Scientist: The target is a bacterial four helix bundle protein, with this sequence: MKINKLEDIEAWQRARKLVQEIYRITARDGFSKDFGLRDQIRRAAVSIMSSIAEGFGRRSNREFANFLNYSHGSTAEVQSHFYVALDQSYIEKKTFNSLYKQCDEISRMVLSLSKYLRKK

The starting minibinder is: MTEETRKKLRKYGRLMKRLTAEQMQILLENLGKAKTADEAADIMERLIPEFLRRNRERRKKNGGSDDDQ

Here is the predicted structure of the unmutated complex.
């Protein structure tokens, strides 16, 4: 059974929206001047998108699944950075909760797809 | 999905990390219009090479130094 193309695109599109938001919030005020954290969270966020795209570009379901797991790891790294941003008061609790939930949704989608691919 | 699209996704998935913040925002806005992997790959191929070319040209004009982080 073939991979559901729509589901693959949705996870990547959600990652795109998350990256877009991260670039926006890291361009603000004190966050923008913390070059270390700003750059680390931006790199981790882009890695979510790039890993999904790279996995899409692989020929085998197992390789695709491996990249989806890697994307999950990048998503967890972004969540870890959100805690630091919250502790530094770069983002409000409301923003933290929203972004953290978006990460959870992306993680659930990529892990679910990874499990599906490995079953095939 | 075609093998051509697969190659584009691999290539541009990695190269998007080299864009400036402004270029990334433009790319992300355009990618929001894509409904398929083929469309996303086409958008990346149209935008990313030109952005990287401009980055190289700007670097040469400014004396060949990368911007500070």
């Amino acid at each position: 059974m073939k991979i559901n193309k729509l589901e693959d695109i949705e996870a990547w599109q959600r990652a795109r929206k998350l990256v877009q938001e991260i670039y926006r919030i890291t361009a603000r005020d004190g966050f923008s001047k913390d070059f270390g954290l700003r750059d680390q969270i931006r790199r981790a966020a882009v890695s979510i998108m790039s890993s999904i795209a790279e996995g899409f570009g692989r020929r085998s379901n197992r390789e695709f699944a491996n990249f989806l797991n890697y994307s999950h790891g990048s998503t967890a790294e972004v969540q870890s950075h959100f805690y630091v941003a919250l502790d530094q008061s770069y983002i409000e609790k409301k923003t933290f909760n929203s972004l953290y939930k978006q990460c959870d949704e992306i993680s659930r989608m990529v892990l679910s797809l990874s499990k599906y691919l490995r079953k095939k | 999905m075609t093998e051509e699209t697969r190659k584009k996704l691999r290539k541009y998935g990695r190269l998007m990390k080299r864009l400036t913040a402004e270029q990334m925002q433009i790319l992300l806005e355009n990618l929001g219009k894509a409904k398929t992997a083929d469309e996303a790959a086409d958008i990346m191929e149209r935008l990313i090479p030109e952005f990287l070319r401009r980055n190289r040209e700007r670097r040469k004009k400014n004396g060949g130094s990368d911007d500070d982080q």

All structures and binding effects here are computed predictions, not measurements.

Should Gln25Met/Ala34Ile go into the affinity-maturation round?

Colleague: Yes; it is predicted to boost binding greatly, and becomes the reference. In the binder's second helix, Gln25 only grazes the target, whereas Met25 packs against target Gln20 and Tyr23. In the following loop, Ile34 trades Ala34's backbone hydrogen bond to target Gln13 for packing on target Trp12. Both plausibly bury more nonpolar surface, though their contributions can't be separated.

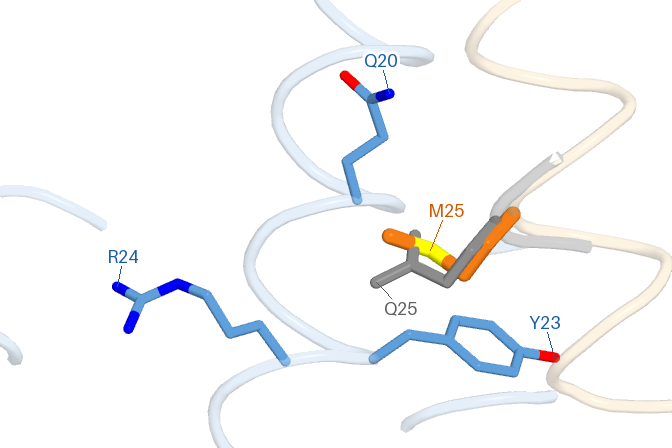
Gln25Met beside target Gln20, Tyr23 and Arg24, with the old side chain gray, the new one orange and target residues blue. The close-ups each come from a single predicted structure, whose polar contacts are dashed; the text goes by what most predictions agree on, which may be fewer bonds.

Scientist: Does Met16Gln/Gln69Lys improve, impair or maintain binding?

Colleague: It likely impairs it severely, so the reference stays. Met16, in the binder's first helix, rests on target Met49, while the terminal Gln69 hardly reaches the target. The mutant has no reliable modelled pose. I suspect the polar amide at 16 spoils a nonpolar contact, but neither mutation is isolated.

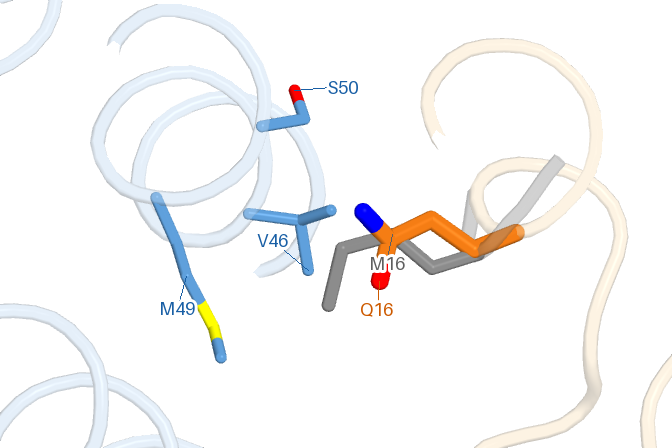
Met16Gln with target Val46, Met49 and Ser50.

Scientist: After Ala21Pro, does the binder hold the target more or less avidly?

Colleague: More avidly, by prediction, and this is the new reference. Both residues pack on target Tyr23. Binder Met16 also gains contact with target Val46, and Ile34 a backbone hydrogen bond to target Gln13. Proline may steady this early part of the second helix while offering its ring to the tyrosine.

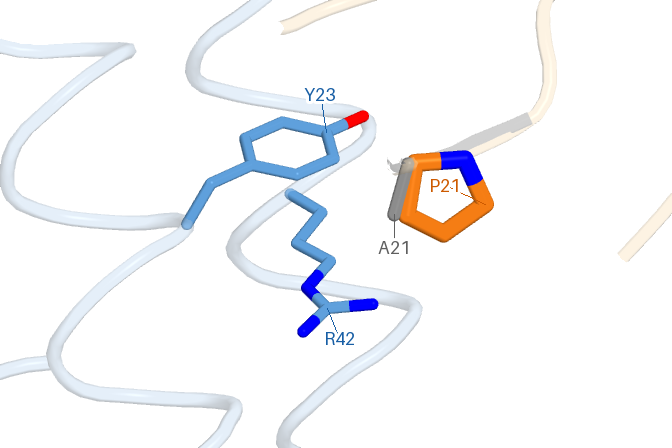
Ala21Pro with target Tyr23 and Arg42.

Scientist: Does Lys17Phe/Leu31Asp weaken or strengthen the association?

Colleague: It is predicted to weaken it sharply, and is dropped. In the reference, Lys17 lies against target Ser50, and Leu31 packs on target Trp12 and hydrogen-bonds to the Gln13 backbone region of the interface. The mutant finds no dependable pose. Aspartate could bury a charge against the tryptophan, or phenylalanine could fit poorly by the serine.

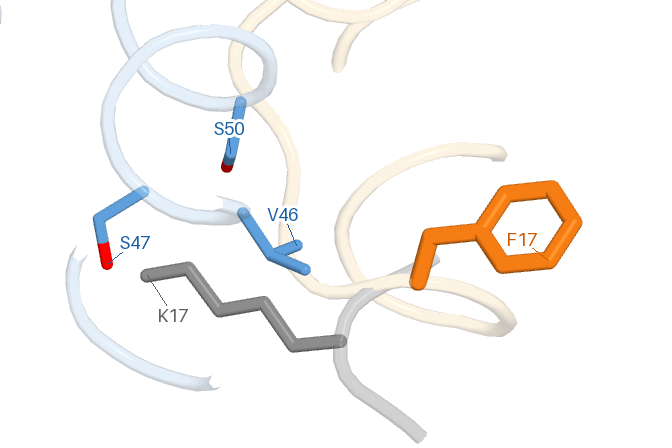
Lys17Phe, overlaid on the reference pose, with target Val46, Ser47 and Ser50.

Scientist: Is Glu3His/Gly32Thr worth taking into affinity maturation?

Colleague: No; it is expected to undermine binding badly. Glu3 just brushes target Arg59, and His3 makes no lasting contact. Thr32 packs on target Arg16, which glycine scarcely reaches, but binder Arg6, Met16 and Met25 lose packing on target Arg59, Val46 and Arg24, respectively. Threonine's branching near the backbone may sit awkwardly in the second helix, though His3 could share the blame.

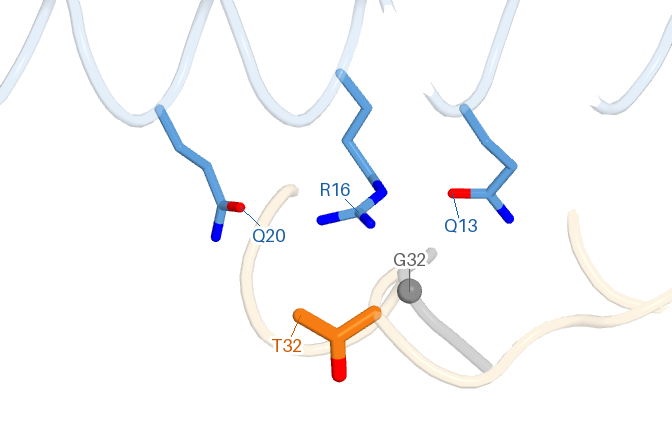
Gly32Thr with target Gln13, Arg16 and Gln20.

Scientist: What is your estimate for Glu29Arg?

Colleague: It likely impairs binding heavily, so Glu29 stays. Either side chain only skims target Gln20, yet binder Met16 loses target Val46 and Met25 loses target Arg24. The local contacts don't explain so large a drop. Repulsion is plausible, since the target's Arg16 and Arg24 flank Gln20 along its helix.

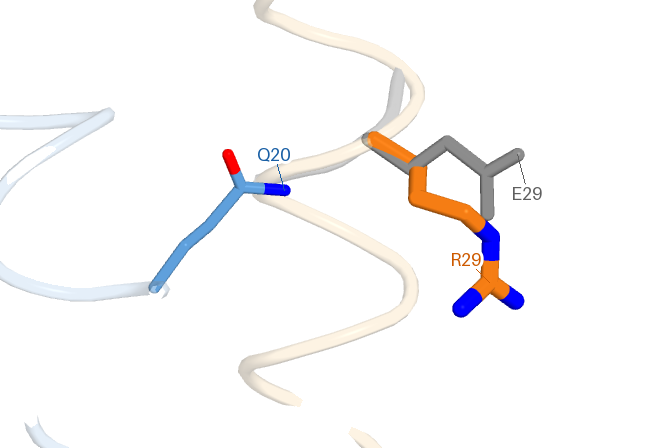
Glu29Arg with target Gln20.

Scientist: With Lys17Leu, is binding more or less avid?

Colleague: Less avid, the prediction suggests, and we keep the reference. Lys17 packs on target Ser50, whereas leucine turns to target Val46, and binder Ile34 loses its backbone hydrogen bond to target Gln13. Lysine's flexible chain and polar tip may suit the serine's surroundings better, despite leucine's new hydrophobic contact.

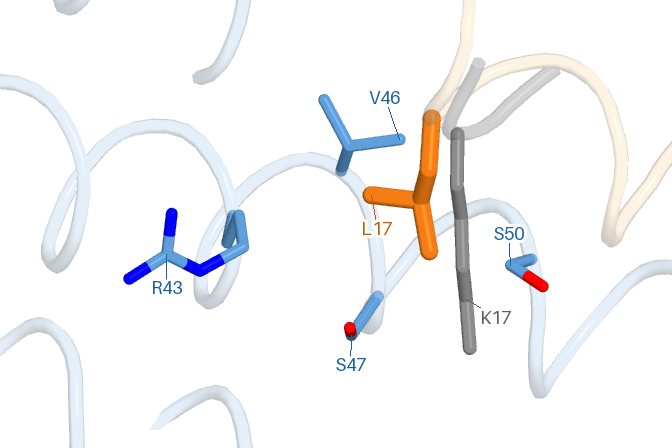
Lys17Leu with target Arg43, Val46, Ser47 and Ser50.

Scientist: Would Gly32Ala/Ala37Met weaken or strengthen the association?

Colleague: It strengthens it in the model, and becomes the reference. Ala37, in the binder's third helix, is almost out of reach of target Ile9; methionine extends to target Ile9, Trp12, Ala53 and Phe56. Ala32 gains a backbone hydrogen bond to target Gln13, while binder Ile34 loses its own and Met16 leaves target Val46. Filling that hydrophobic patch could explain the gain, as could alanine stabilizing the helix.

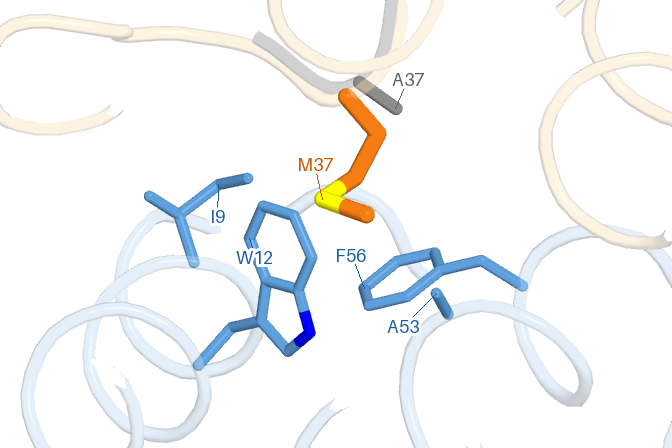
Ala37Met with target Ile9, Trp12, Ala53 and Phe56.

Scientist: Should Leu28Tyr/Ala32Pro go forward?

Colleague: No; predicted binding falls steeply. Leu28 nestles among target Arg16, Val19, Gln20 and Met49, and both it and Ala32 make backbone hydrogen bonds to the target. The mutant cannot be placed with confidence. Tyrosine may be too large for that site, and proline, lacking an amide hydrogen, may disrupt this later turn of the helix.

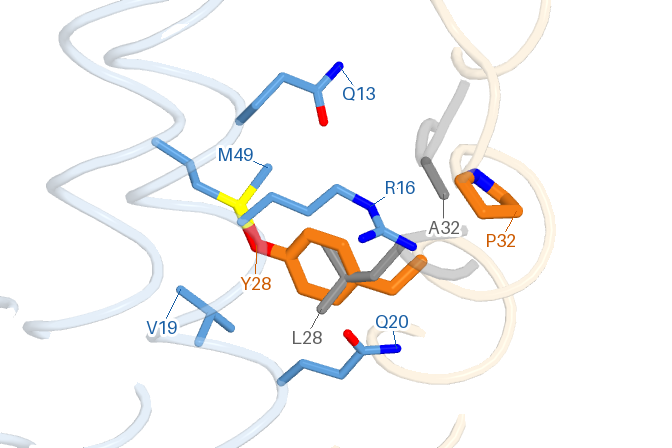
Leu28Tyr/Ala32Pro with target Gln13, Arg16, Val19, Gln20 and Met49.

Scientist: Does Glu29Ser improve, impair or maintain binding?

Colleague: It likely maintains it, leaving the reference as it is. Serine, like glutamate, makes only glancing contact with target Gln20. The negative charge thus looks dispensable, suggesting that arginine's trouble here comes from its positive charge or its bulk.

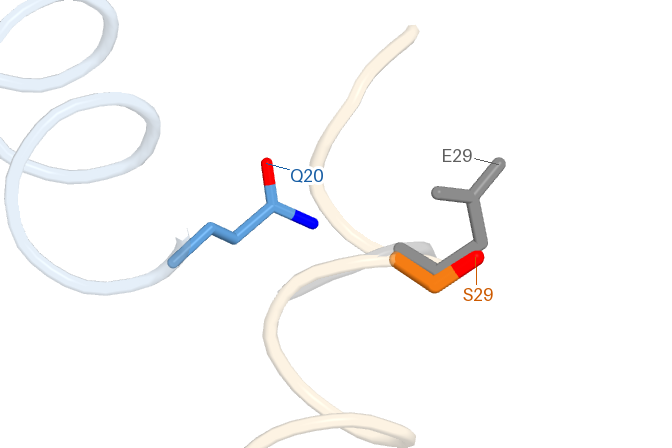
Glu29Ser with target Gln20.

Scientist: After Arg6Asn/Met16Asn, is the target bound more or less avidly?

Colleague: Far less avidly, by prediction, so both are discarded. Arg6 packs on Gly57 and Arg59 of the target and hydrogen-bonds to its Arg58 backbone, while Met16 covers target Met49 and Ser50. No convincing pose remains. Asparagine may be too short to reach the target's loop from position 6. This is also another setback involving an amide at 16, although again it has company.

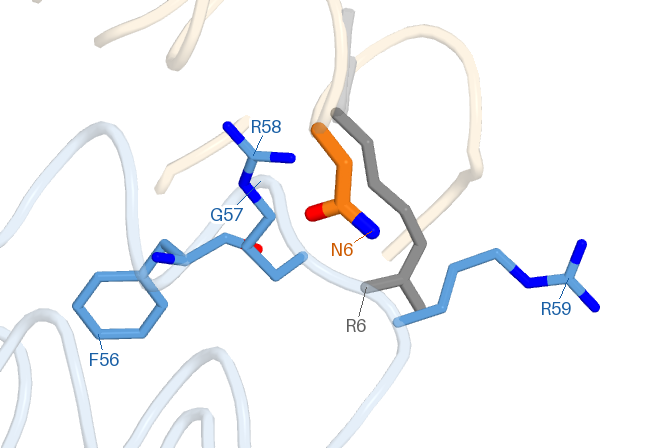
Arg6Asn, overlaid on the reference pose, with target Phe56, Gly57, Arg58 and Arg59.

Scientist: Does Lys35Ser/Met44Ser weaken or strengthen the association?

Colleague: It weakens it in the prediction, and isn't kept. Loop position 35 stays marginal to target Ile9 either way, but Ser44 gives up methionine's packing on target Trp12. Binder Gly13 also loses its backbone hydrogen bond to target Ser50, and Arg14 its packing on target Glu54, while Met16 regains target Val46. A small polar residue at 44 may leave the third helix poorly supported, though Ser35 isn't ruled out.

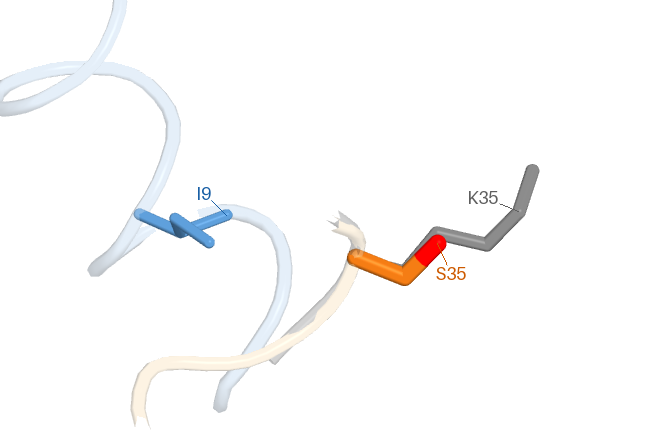
Lys35Ser with target Ile9.

Scientist: Should Leu28Ile go into affinity maturation?

Colleague: It's optional; predicted binding is essentially unaffected, and the reference keeps leucine. Isoleucine still packs on target Arg16, Val19 and Gln20, but loses the Met49 contact and the backbone hydrogen bond to Arg16. Binder Met16 gains target Val46 as Met44 leaves target Trp12. The site seems to accept either aliphatic shape at this size.

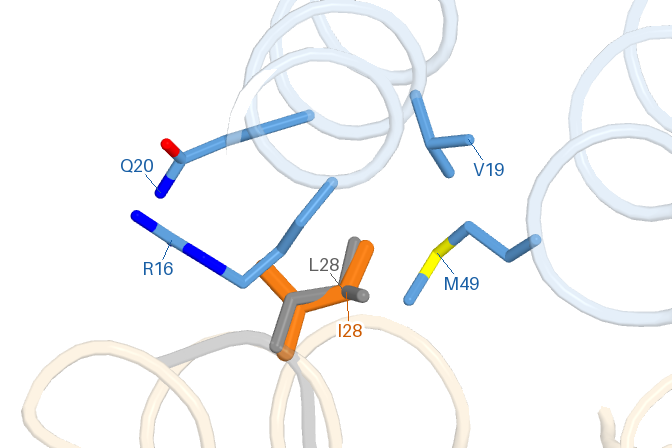
Leu28Ile with target Arg16, Val19, Gln20 and Met49.

Scientist: How would you estimate the effect of Glu3Leu/Met25Glu?

Colleague: It likely maintains binding, so the reference stands. Leu3 loses the faint contact with target Arg59, and Glu25 abandons methionine's packing on target Gln20, Tyr23 and Arg24. Binder Arg6 adds a hydrogen bond to the target's Phe56 backbone. Met25's packing therefore appears dispensable here, unless that bond or glutamate's attraction to nearby target arginines compensates.

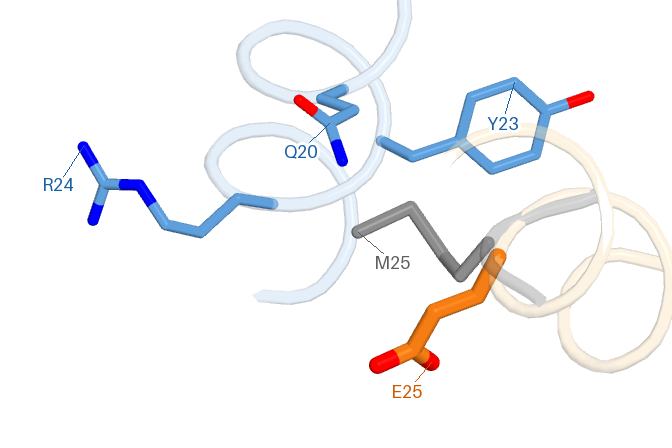
Met25Glu with target Gln20, Tyr23 and Arg24.

Scientist: Is binding more or less avid with Met16Leu/Leu31Val?

Colleague: Apparently neither; it is computed to be about the same, and the reference stays. Leu16 keeps target Met49 but not Ser50. Val31 retains target Trp12 and the backbone hydrogen bond to Gln13, and adds packing on Arg16. Gains and losses elsewhere seem to balance. Unlike the amides, leucine keeps position 16 nonpolar, which fits a need for hydrophobic cover over the target's methionine.

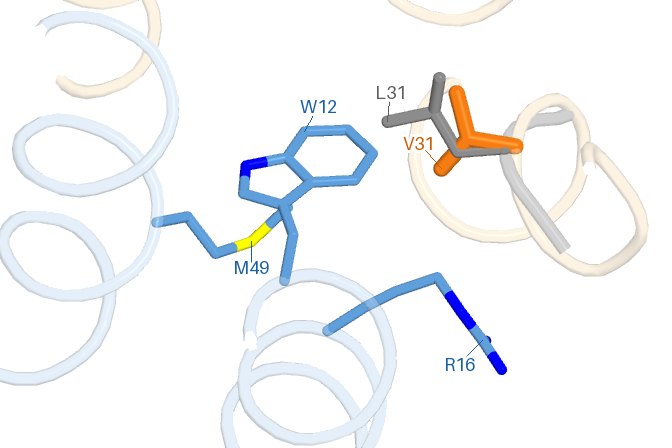
Leu31Val with target Trp12, Arg16 and Met49.

Scientist: Does Leu31Gln/Lys33Tyr weaken or strengthen the association?

Colleague: Neither, according to the model, so it isn't adopted. Gln31 preserves the packing on target Trp12 and the backbone bond to target Gln13, and adds a hydrogen bond to the tryptophan. Loop position 33 remains peripheral to Gln13. Binder Ile34 exchanges Trp12 packing for a backbone bond to Gln13, and Leu9 replaces Met37 against target Ala53. Position 31 seems to tolerate a neutral polar residue that can still lie against the ring.

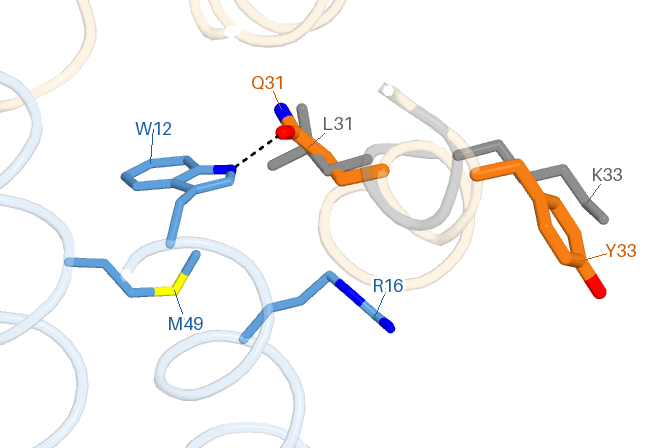
Leu31Gln/Lys33Tyr with target Trp12, Arg16 and Met49.

Scientist: Should Ala32His go into the maturation round?

Colleague: That's optional; binding is predicted to hold steady, and alanine stays. Histidine keeps the backbone hydrogen bond to target Gln13, while binder Ile34 regains its own and Met16 touches target Val46. Since a large side chain fits, any trouble from threonine or proline at 32 more probably reflects backbone preference than size.

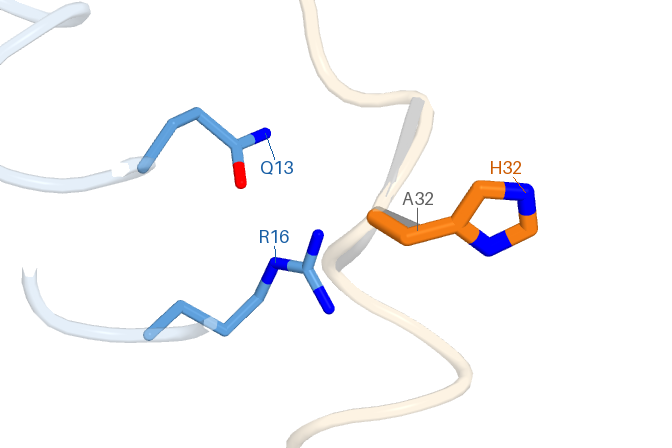
Ala32His with target Gln13 and Arg16.

Scientist: Which design comes out best overall?

Colleague: The one carrying Ala21Pro/Gln25Met/Gly32Ala/Ala34Ile/Ala37Met. It is predicted to bind far better than the starting design, with a confidently modelled interface. Its sequence is: MTEETRKKLRKYGRLMKRLTPEQMMILLENLAKIKTMDEAADIMERLIPEFLRRNRERRKKNGGSDDDQ

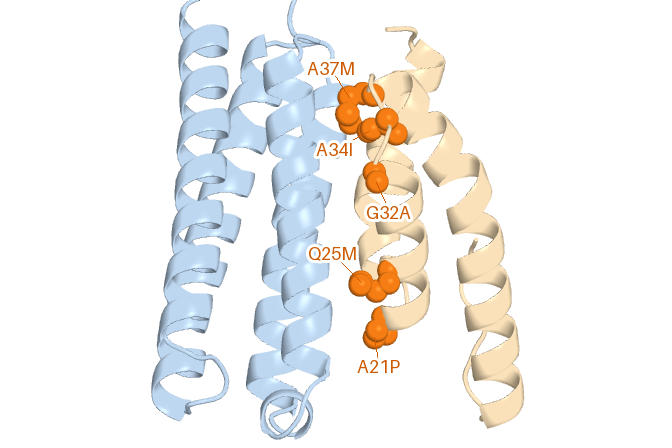
The final complex, with the target pale blue, the binder pale orange and side chains that differ from the start as orange spheres.

Scientist: So what does this target want from a binder?

Colleague: The predictions favor nonpolar cover around target Trp12, supplied by binder Leu31, Ile34, Met37, Ala40 and Met44, with Met37 long enough to reach target Phe56 too. They favor leucine or isoleucine at binder position 28, against target Val19, and methionine or leucine at 16, against target Met49. Target Tyr23 is met by binder Pro21, Met24 and the more replaceable Met25. The first helix carries the long polar side chains: Arg6 and Arg10 hydrogen-bond to the target's backbone at Arg58 and Gly57, Arg14 forms a salt bridge with target Glu54, and Lys17 rests on target Ser50. Binder position 31 accepts valine or glutamine, and 32 alanine or histidine.

The clearest things to avoid are arginine at 29 and leucine at 17, each unfavorable alone. From paired mutations, and so with less certainty, the predictions also disfavor asparagine at 6, amides at 16, aromatics at 17 or 28, aspartate at 31, threonine or proline at 32, and serine at 44.